Interviewer: What surface does this nanobody cover on the CRISPR-associated endoribonuclease Cas2 from Gammaproteobacteria?

The target is: MAKQRLPHIVTYDIAEPKRLQRIHRFLKKVALPLQYSVFLLEADAQRIAQLEQQLATMIHPREDDIRIYPLPNQPDWCAIGRPLWDEGMLLTGMRLPVAAQLKAETFWDEHTRALTRSNS

The starting binder is: QVQLQESGGGLVQAGGSLRLSCTTSGFTGDVNGLSWFRQAPGEEREFVGAILWLLELTDYADSVKGRFTISRDNAKNTFYLQMNSLKTEDTAVYYCAKADPDVLEDDPSEYDYWGQGTQVTVSS

A model of the two together, with the target as the first chain:
Amino acid sequence: MAKQRLPHIVTYDIAEPKRLQRIHRFLKKVALPLQYSVFLLEADAQRIAQLEQQLATMIHPREDDIRIYPLPNQPDWCAIGRPLWDEGMLLTGMRLPVAAQLKAETFWDEHTRALTRSNS
Amino acid sequence: QVQLQESGGGLVQAGGSLRLSCTTSGFTGDVNGLSWFRQAPGEEREFVGAILWLLELTDYADSVKGRFTISRDNAKNTFYLQMNSLKTEDTAVYYCAKADPDVLEDDPSEYDYWGQGTQVTVSS
Repeated sequence: MAKQRLPHIVTYDIAEPKRLQRIHRFLKKVALPLQYSVFLLEADAQRIAQLEQQLATMIHPREDDIRIYPLPNQPDWCAIGRPLWDEGMLLTGMRLPVAAQLKAETFWDEHTRALTRSNS
Repeated sequence: QVQLQESGGGLVQAGGSLRLSCTTSGFTGDVNGLSWFRQAPGEEREFVGAILWLLELTDYADSVKGRFTISRDNAKNTFYLQMNSLKTEDTAVYYCAKADPDVLEDDPSEYDYWGQGTQVTVSS
């Protein structure tokens, strides 16, 4: 349960420009941008809870919102207009892009390995 | 009265090791994030590394990757910068810095609280 990694969509609406830039730069480190205020990442429930806690410190609670939606594995996807990926539009949806999954895994691996050793 | 206090600086020979400490006080609750910067005379402050403990994330400047490690004690009031394989170009005043909210940024303008610094001198 807590160990199952699922794709998630992170979306946000941030009123103040500096907070918006901070959240955008932070999310680019851990997730793949799909659209300007929409990111995709694959993570287990513990990682998502940690992300929620961090993001909650970065917003103004009366002005901003962030939403995180879990998706099933290999979610259906439909994209219309200017393509973000080399994949085409699917009538019933599209598969999670491999590049998005690889980028997220590489970032976490590169930035978390030392912490497990340094904590002892 | 929020304070950051660096300690542990000194003179060390190239190839040696040194551990800096940053003690935090006056913050409400546990301190989750902290960053290290350094400044040589006549230069701008340079990012060394940062940690967001809850997310288990660290980031380091390319010049120190593999040689420097940031950690936090179990009491959650002190962060460390372990510096190994030191080089003469590591000579600088080292600062710890904290933002509100905590961030993982390499730009000094993103940080709200700074310590007074501790001198590290690496001799050849």

Designer: A mostly helical patch, rich in basic residues and glutamines. Every structure and binding effect here is inferred by computation rather than observed. Numbering runs sequentially along each chain.

Interviewer: Binder L104, in CDR3, rests against target K29. Suppose L104A were introduced. What would happen to binding?

Designer: It would probably weaken, so the start remains the working design. The mutant has no reliable pose, so contacts cannot explain why.

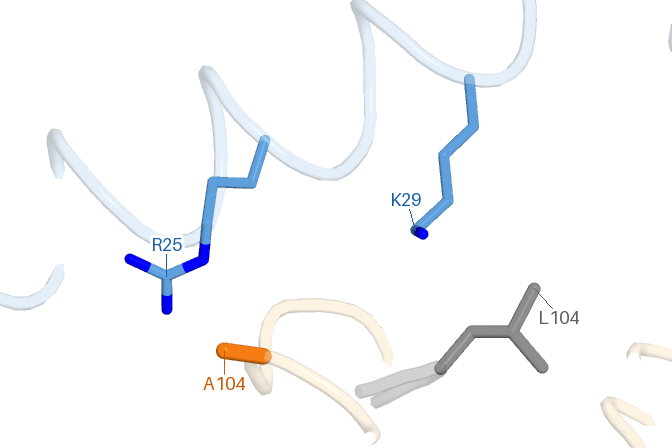
L104A laid onto the earlier pose, with the old side chain gray, the new one orange, and target R25 and K29 blue. In every panel, a dashed line is a polar contact in that particular model; a bond that most other predictions lack is treated as absent in the text.

Interviewer: In CDR2, L54 touches target Q50 and Q53, and its backbone hydrogen-bonds to Q50. After L54H, how well does it bind?

Designer: Probably less well, so leucine stays. Histidine may be too polar here, but its placement is uncertain.

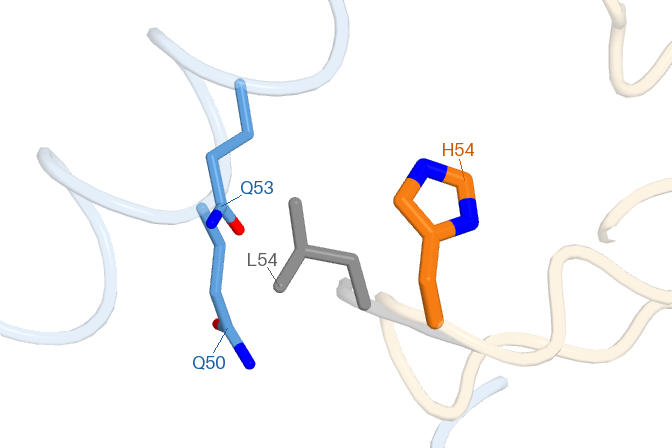
L54H beside target Q50 and Q53.

Interviewer: V103 in CDR3 leans on target R22. Would V103I be a gain or a loss?

Designer: A predicted gain, making this the working design. Isoleucine still meets R22, while the pose shifts and binder L55 settles against target R47. The extra carbon may fit arginine's hydrocarbon stem better.

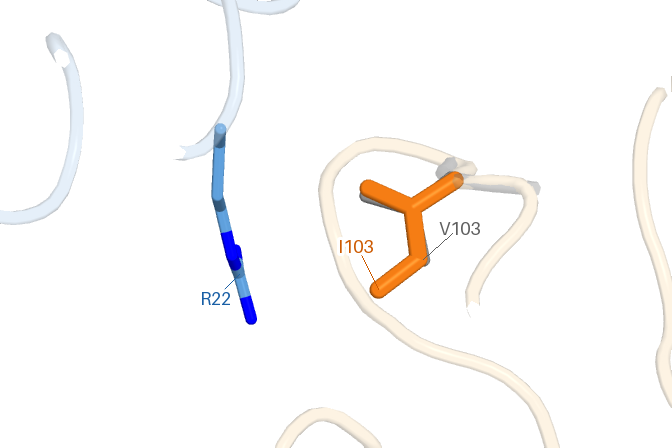
V103I beside target R22.

Interviewer: L54 touches target Q50 and Q53. L55 touches target F26, R47, Q50 and Q54, with a backbone hydrogen bond to R47. Briefly: L54I plus L55V, and binding?

Designer: Predicted to improve, and both carry forward. In a shifted pose, I54 adds target Q54, V55 trades R47 for target W108, and binder E56 hydrogen-bonds to Q50. Binder L57, P101 and D102 each give up contact. Branching near the backbone may suit this helix, but neither edit can take sole credit.

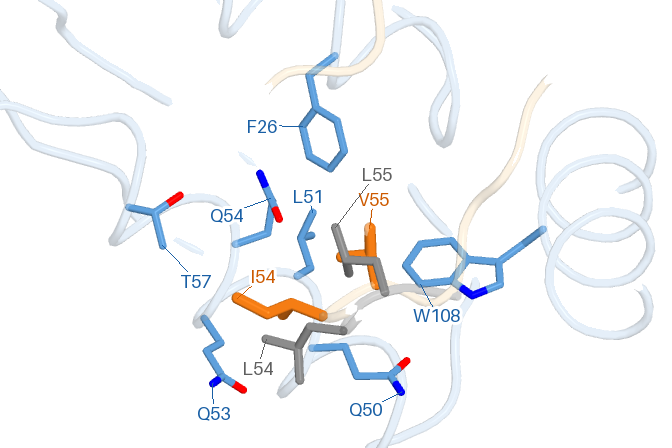
L54I and L55V near target F26, Q50, Q53, Q54 and W108, with the old binder laid onto the new pose.

Interviewer: L104 now meets target K29 through both packing and a backbone hydrogen bond. Is L104E a gain, a loss or neutral?

Designer: A large predicted loss, so it is dropped. The binder sits differently, with glutamate only grazing target R25. The new charge apparently finds no good partner, despite its basic surroundings.

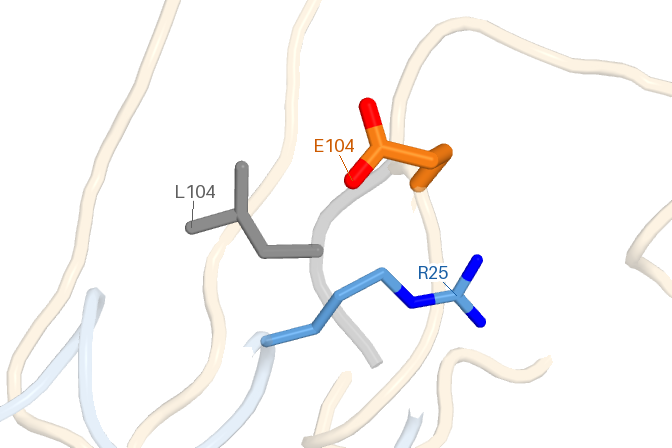
L104E near target R25, with the old binder laid onto the new pose.

Interviewer: D59 in CDR2 just brushes target H111. What would happen with D59Y?

Designer: Binding would probably weaken, so aspartate stays. Tyrosine lies against target K29, which may not repay losing a negative charge near that lysine.

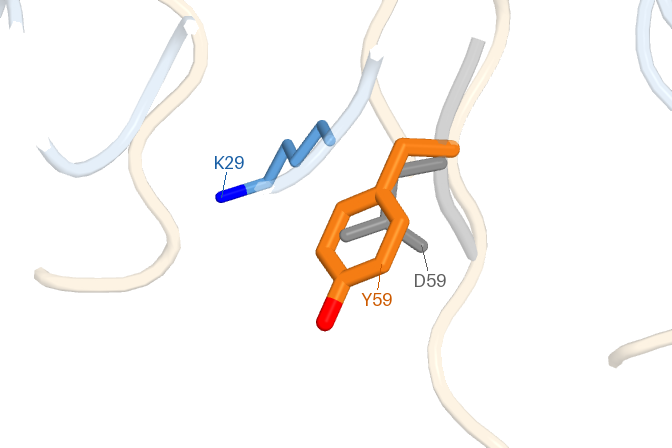
D59Y near target K29, with the old binder laid onto the new pose.

Interviewer: I54 nestles among target Q50, Q53 and Q54. How well does the I54N mutant bind?

Designer: Probably less well, so isoleucine stays. Asparagine only skims Q50. Contacts elsewhere come and go, but lost nonpolar packing along the glutamines is a plausible cause.

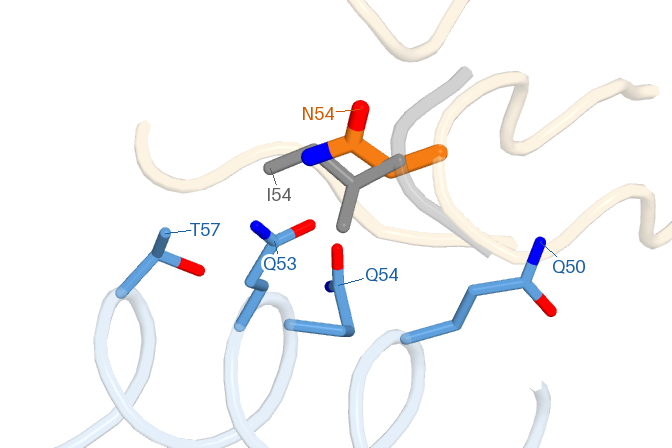
I54N among target Q50, Q53, Q54 and T57.

Interviewer: L104 still rests on target K29 and hydrogen-bonds to it. Would L104A be a gain or a loss in this working design?

Designer: A predicted gain, and it is kept. Alanine retains the backbone bond, and binder D59 forms a salt bridge with K29, perhaps given room by the smaller side chain. The same edit fares worse in the starting binder, so its effect seems to depend on the intervening edits.

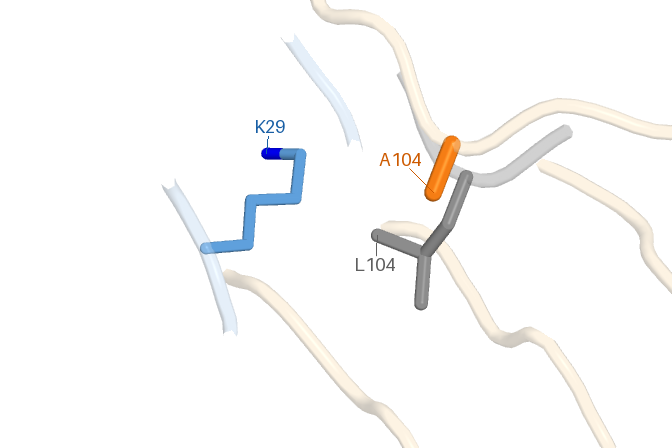
L104A beside target K29.

Interviewer: E56 in CDR2 makes a salt bridge with target R47 and a hydrogen bond to Q50. Briefly: E56V and binding?

Designer: Likely impaired, so glutamate stays. Valine scarcely reaches either partner, and being short and uncharged, presumably cannot replace those bonds.

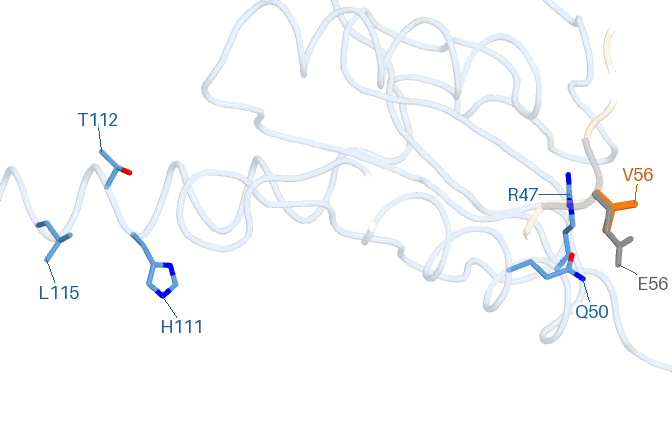
E56V near target R47 and Q50.

Interviewer: P101 in CDR3 lightly touches target R22 and T57. Is P101I a gain, a loss or neutral?

Designer: A predicted loss, so proline stays. Isoleucine reaches target R19 and M58, and other contacts form too, so contacts don't explain it. Proline's rigidity may help shape the loop.

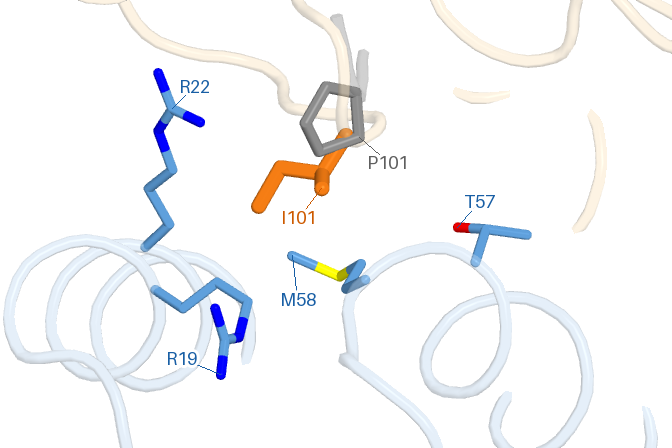
P101I among target R19, R22, T57 and M58.

Interviewer: E56 bonds with target R47 and Q50, while E105 in CDR3 lies along target R25 in a salt bridge. Suppose E56Y and E105W came together?

Designer: Binding would probably weaken greatly, and neither is kept. No dependable pose emerges. Replacing both acids with aromatics plausibly costs both salt bridges, though the blame cannot be divided.

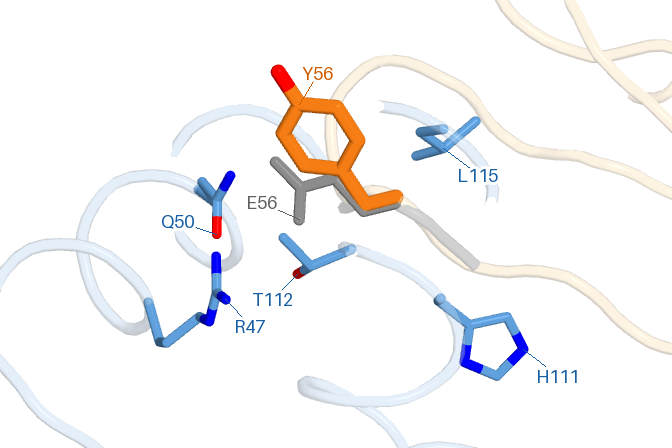
E56Y laid onto the earlier pose, near target R47 and Q50.

Interviewer: W53 in CDR2 touches target L115 in the starting binder but now has no consistent partner. How is binding after W53T?

Designer: Probably better, and this becomes the working design. Threonine has no consistent partner either, and binder N32 loses a hydrogen bond to target Q54, so the contacts leave the gain unexplained.

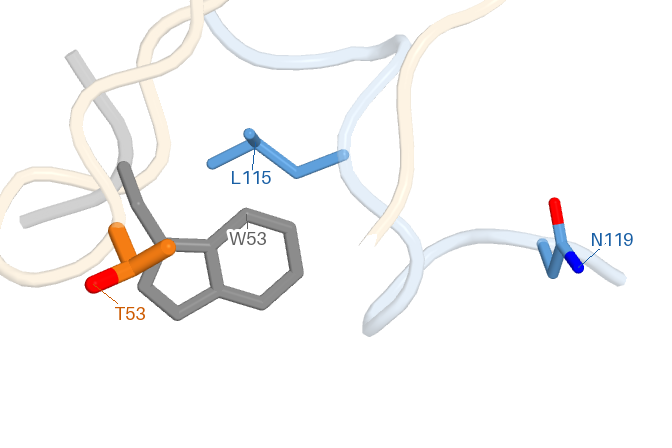
W53T with target L115 and N119.

Interviewer: E56 pairs with target R47, and P101 now rests on target M58. Briefly: E56R with P101E?

Designer: Predicted to impair binding severely, so both are dropped. R56 touches target L115 but puts a positive charge near R47, while E101 forms a salt bridge with target R22. Repulsion, the missing proline or both may outweigh that bridge.

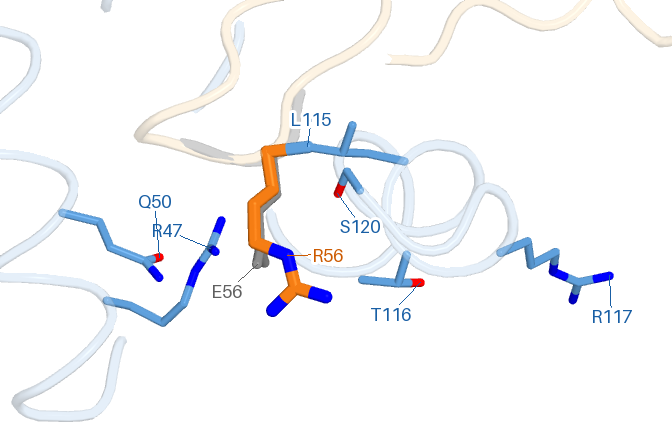
E56R near target R47, Q50 and L115.

Interviewer: L57 in CDR2 lies against target K29, and I103 against target R22. How would you label L57T with I103W?

Designer: A large predicted loss, and neither carries forward. The pose shifts, with T57 meeting target F107 and W108, and W103 meeting target R22 and M58. Binder V55 leaves target F26, and binder E56 and D59 lose their salt bridges. That disruption may explain the result, and either edit could cause it.

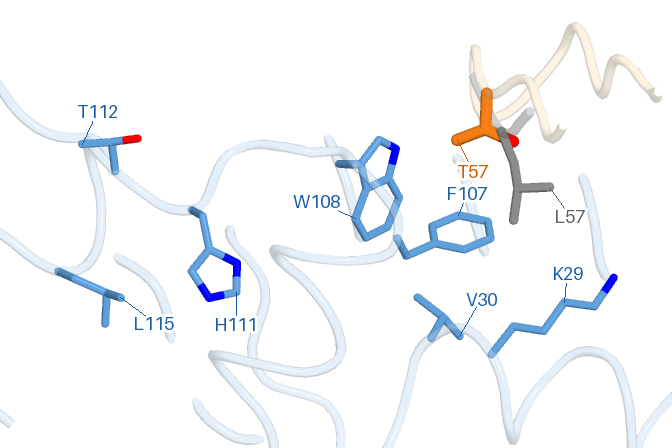
L57T with target K29, F107 and W108.

Interviewer: I54 still sits against target Q50, Q53 and Q54. Suppose I54N were introduced now?

Designer: Binding would probably weaken greatly, so isoleucine stays. Asparagine touches Q53 and Q54, even hydrogen-bonding to Q54, but leaves Q50. Both asparagine mutants suggest that nonpolar packing suits this position better than a polar amide does.

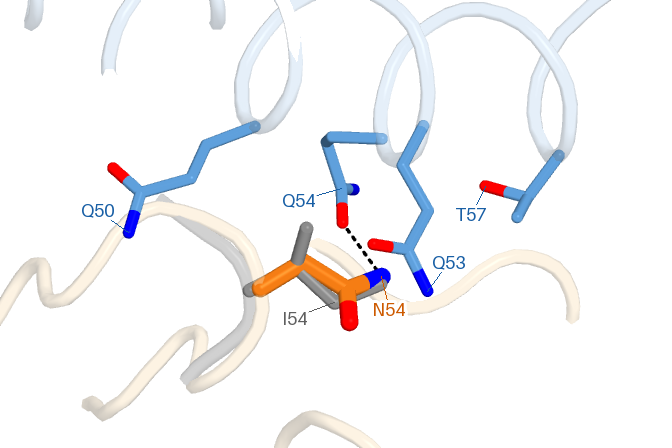
I54N among target Q50, Q53, Q54 and T57.

Interviewer: Which design comes out best overall?

Designer: The one carrying W53T, L54I, L55V, V103I and L104A. It has a confidently modelled interface and is predicted to bind far better than the start.

Its sequence is: QVQLQESGGGLVQAGGSLRLSCTTSGFTGDVNGLSWFRQAPGEEREFVGAILTIVELTDYADSVKGRFTISRDNAKNTFYLQMNSLKTEDTAVYYCAKADPDIAEDDPSEYDYWGQGTQVTVSS

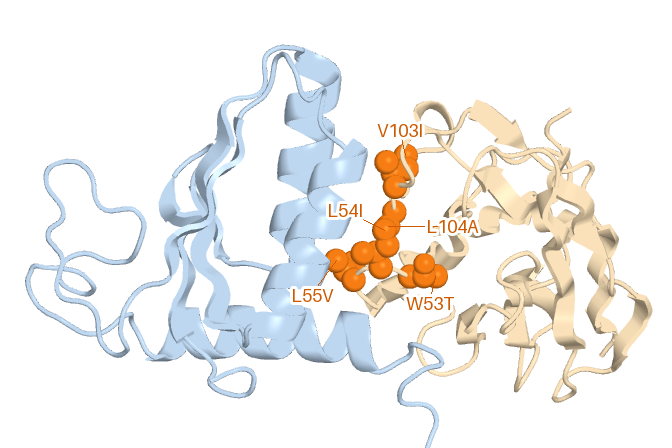
The whole final complex, with the target pale blue, the binder pale orange, and side chains that differ from the start as orange spheres.

Interviewer: What does this target want from a binder?

Designer: The predictions favor compact nonpolar side chains against its helices: I54 on target Q50, Q53 and Q54, V55 on target F26, and I103 on target R22. Binder L52, L57 and P101 add packing against target F26, K29 and M58, respectively.

They also favor acids placed to reach basic residues: binder E56 for target R47, D59 for K29, E105 for R25, and E110 for R22 and R25. With the other edits in place, threonine is preferred at binder position 53 and alanine at 104, where the backbone holds target K29.

They argue against polar residues at binder position 54, glutamate at 104, replacing P101, and trading away the paired acids, even when the replacement makes new contacts.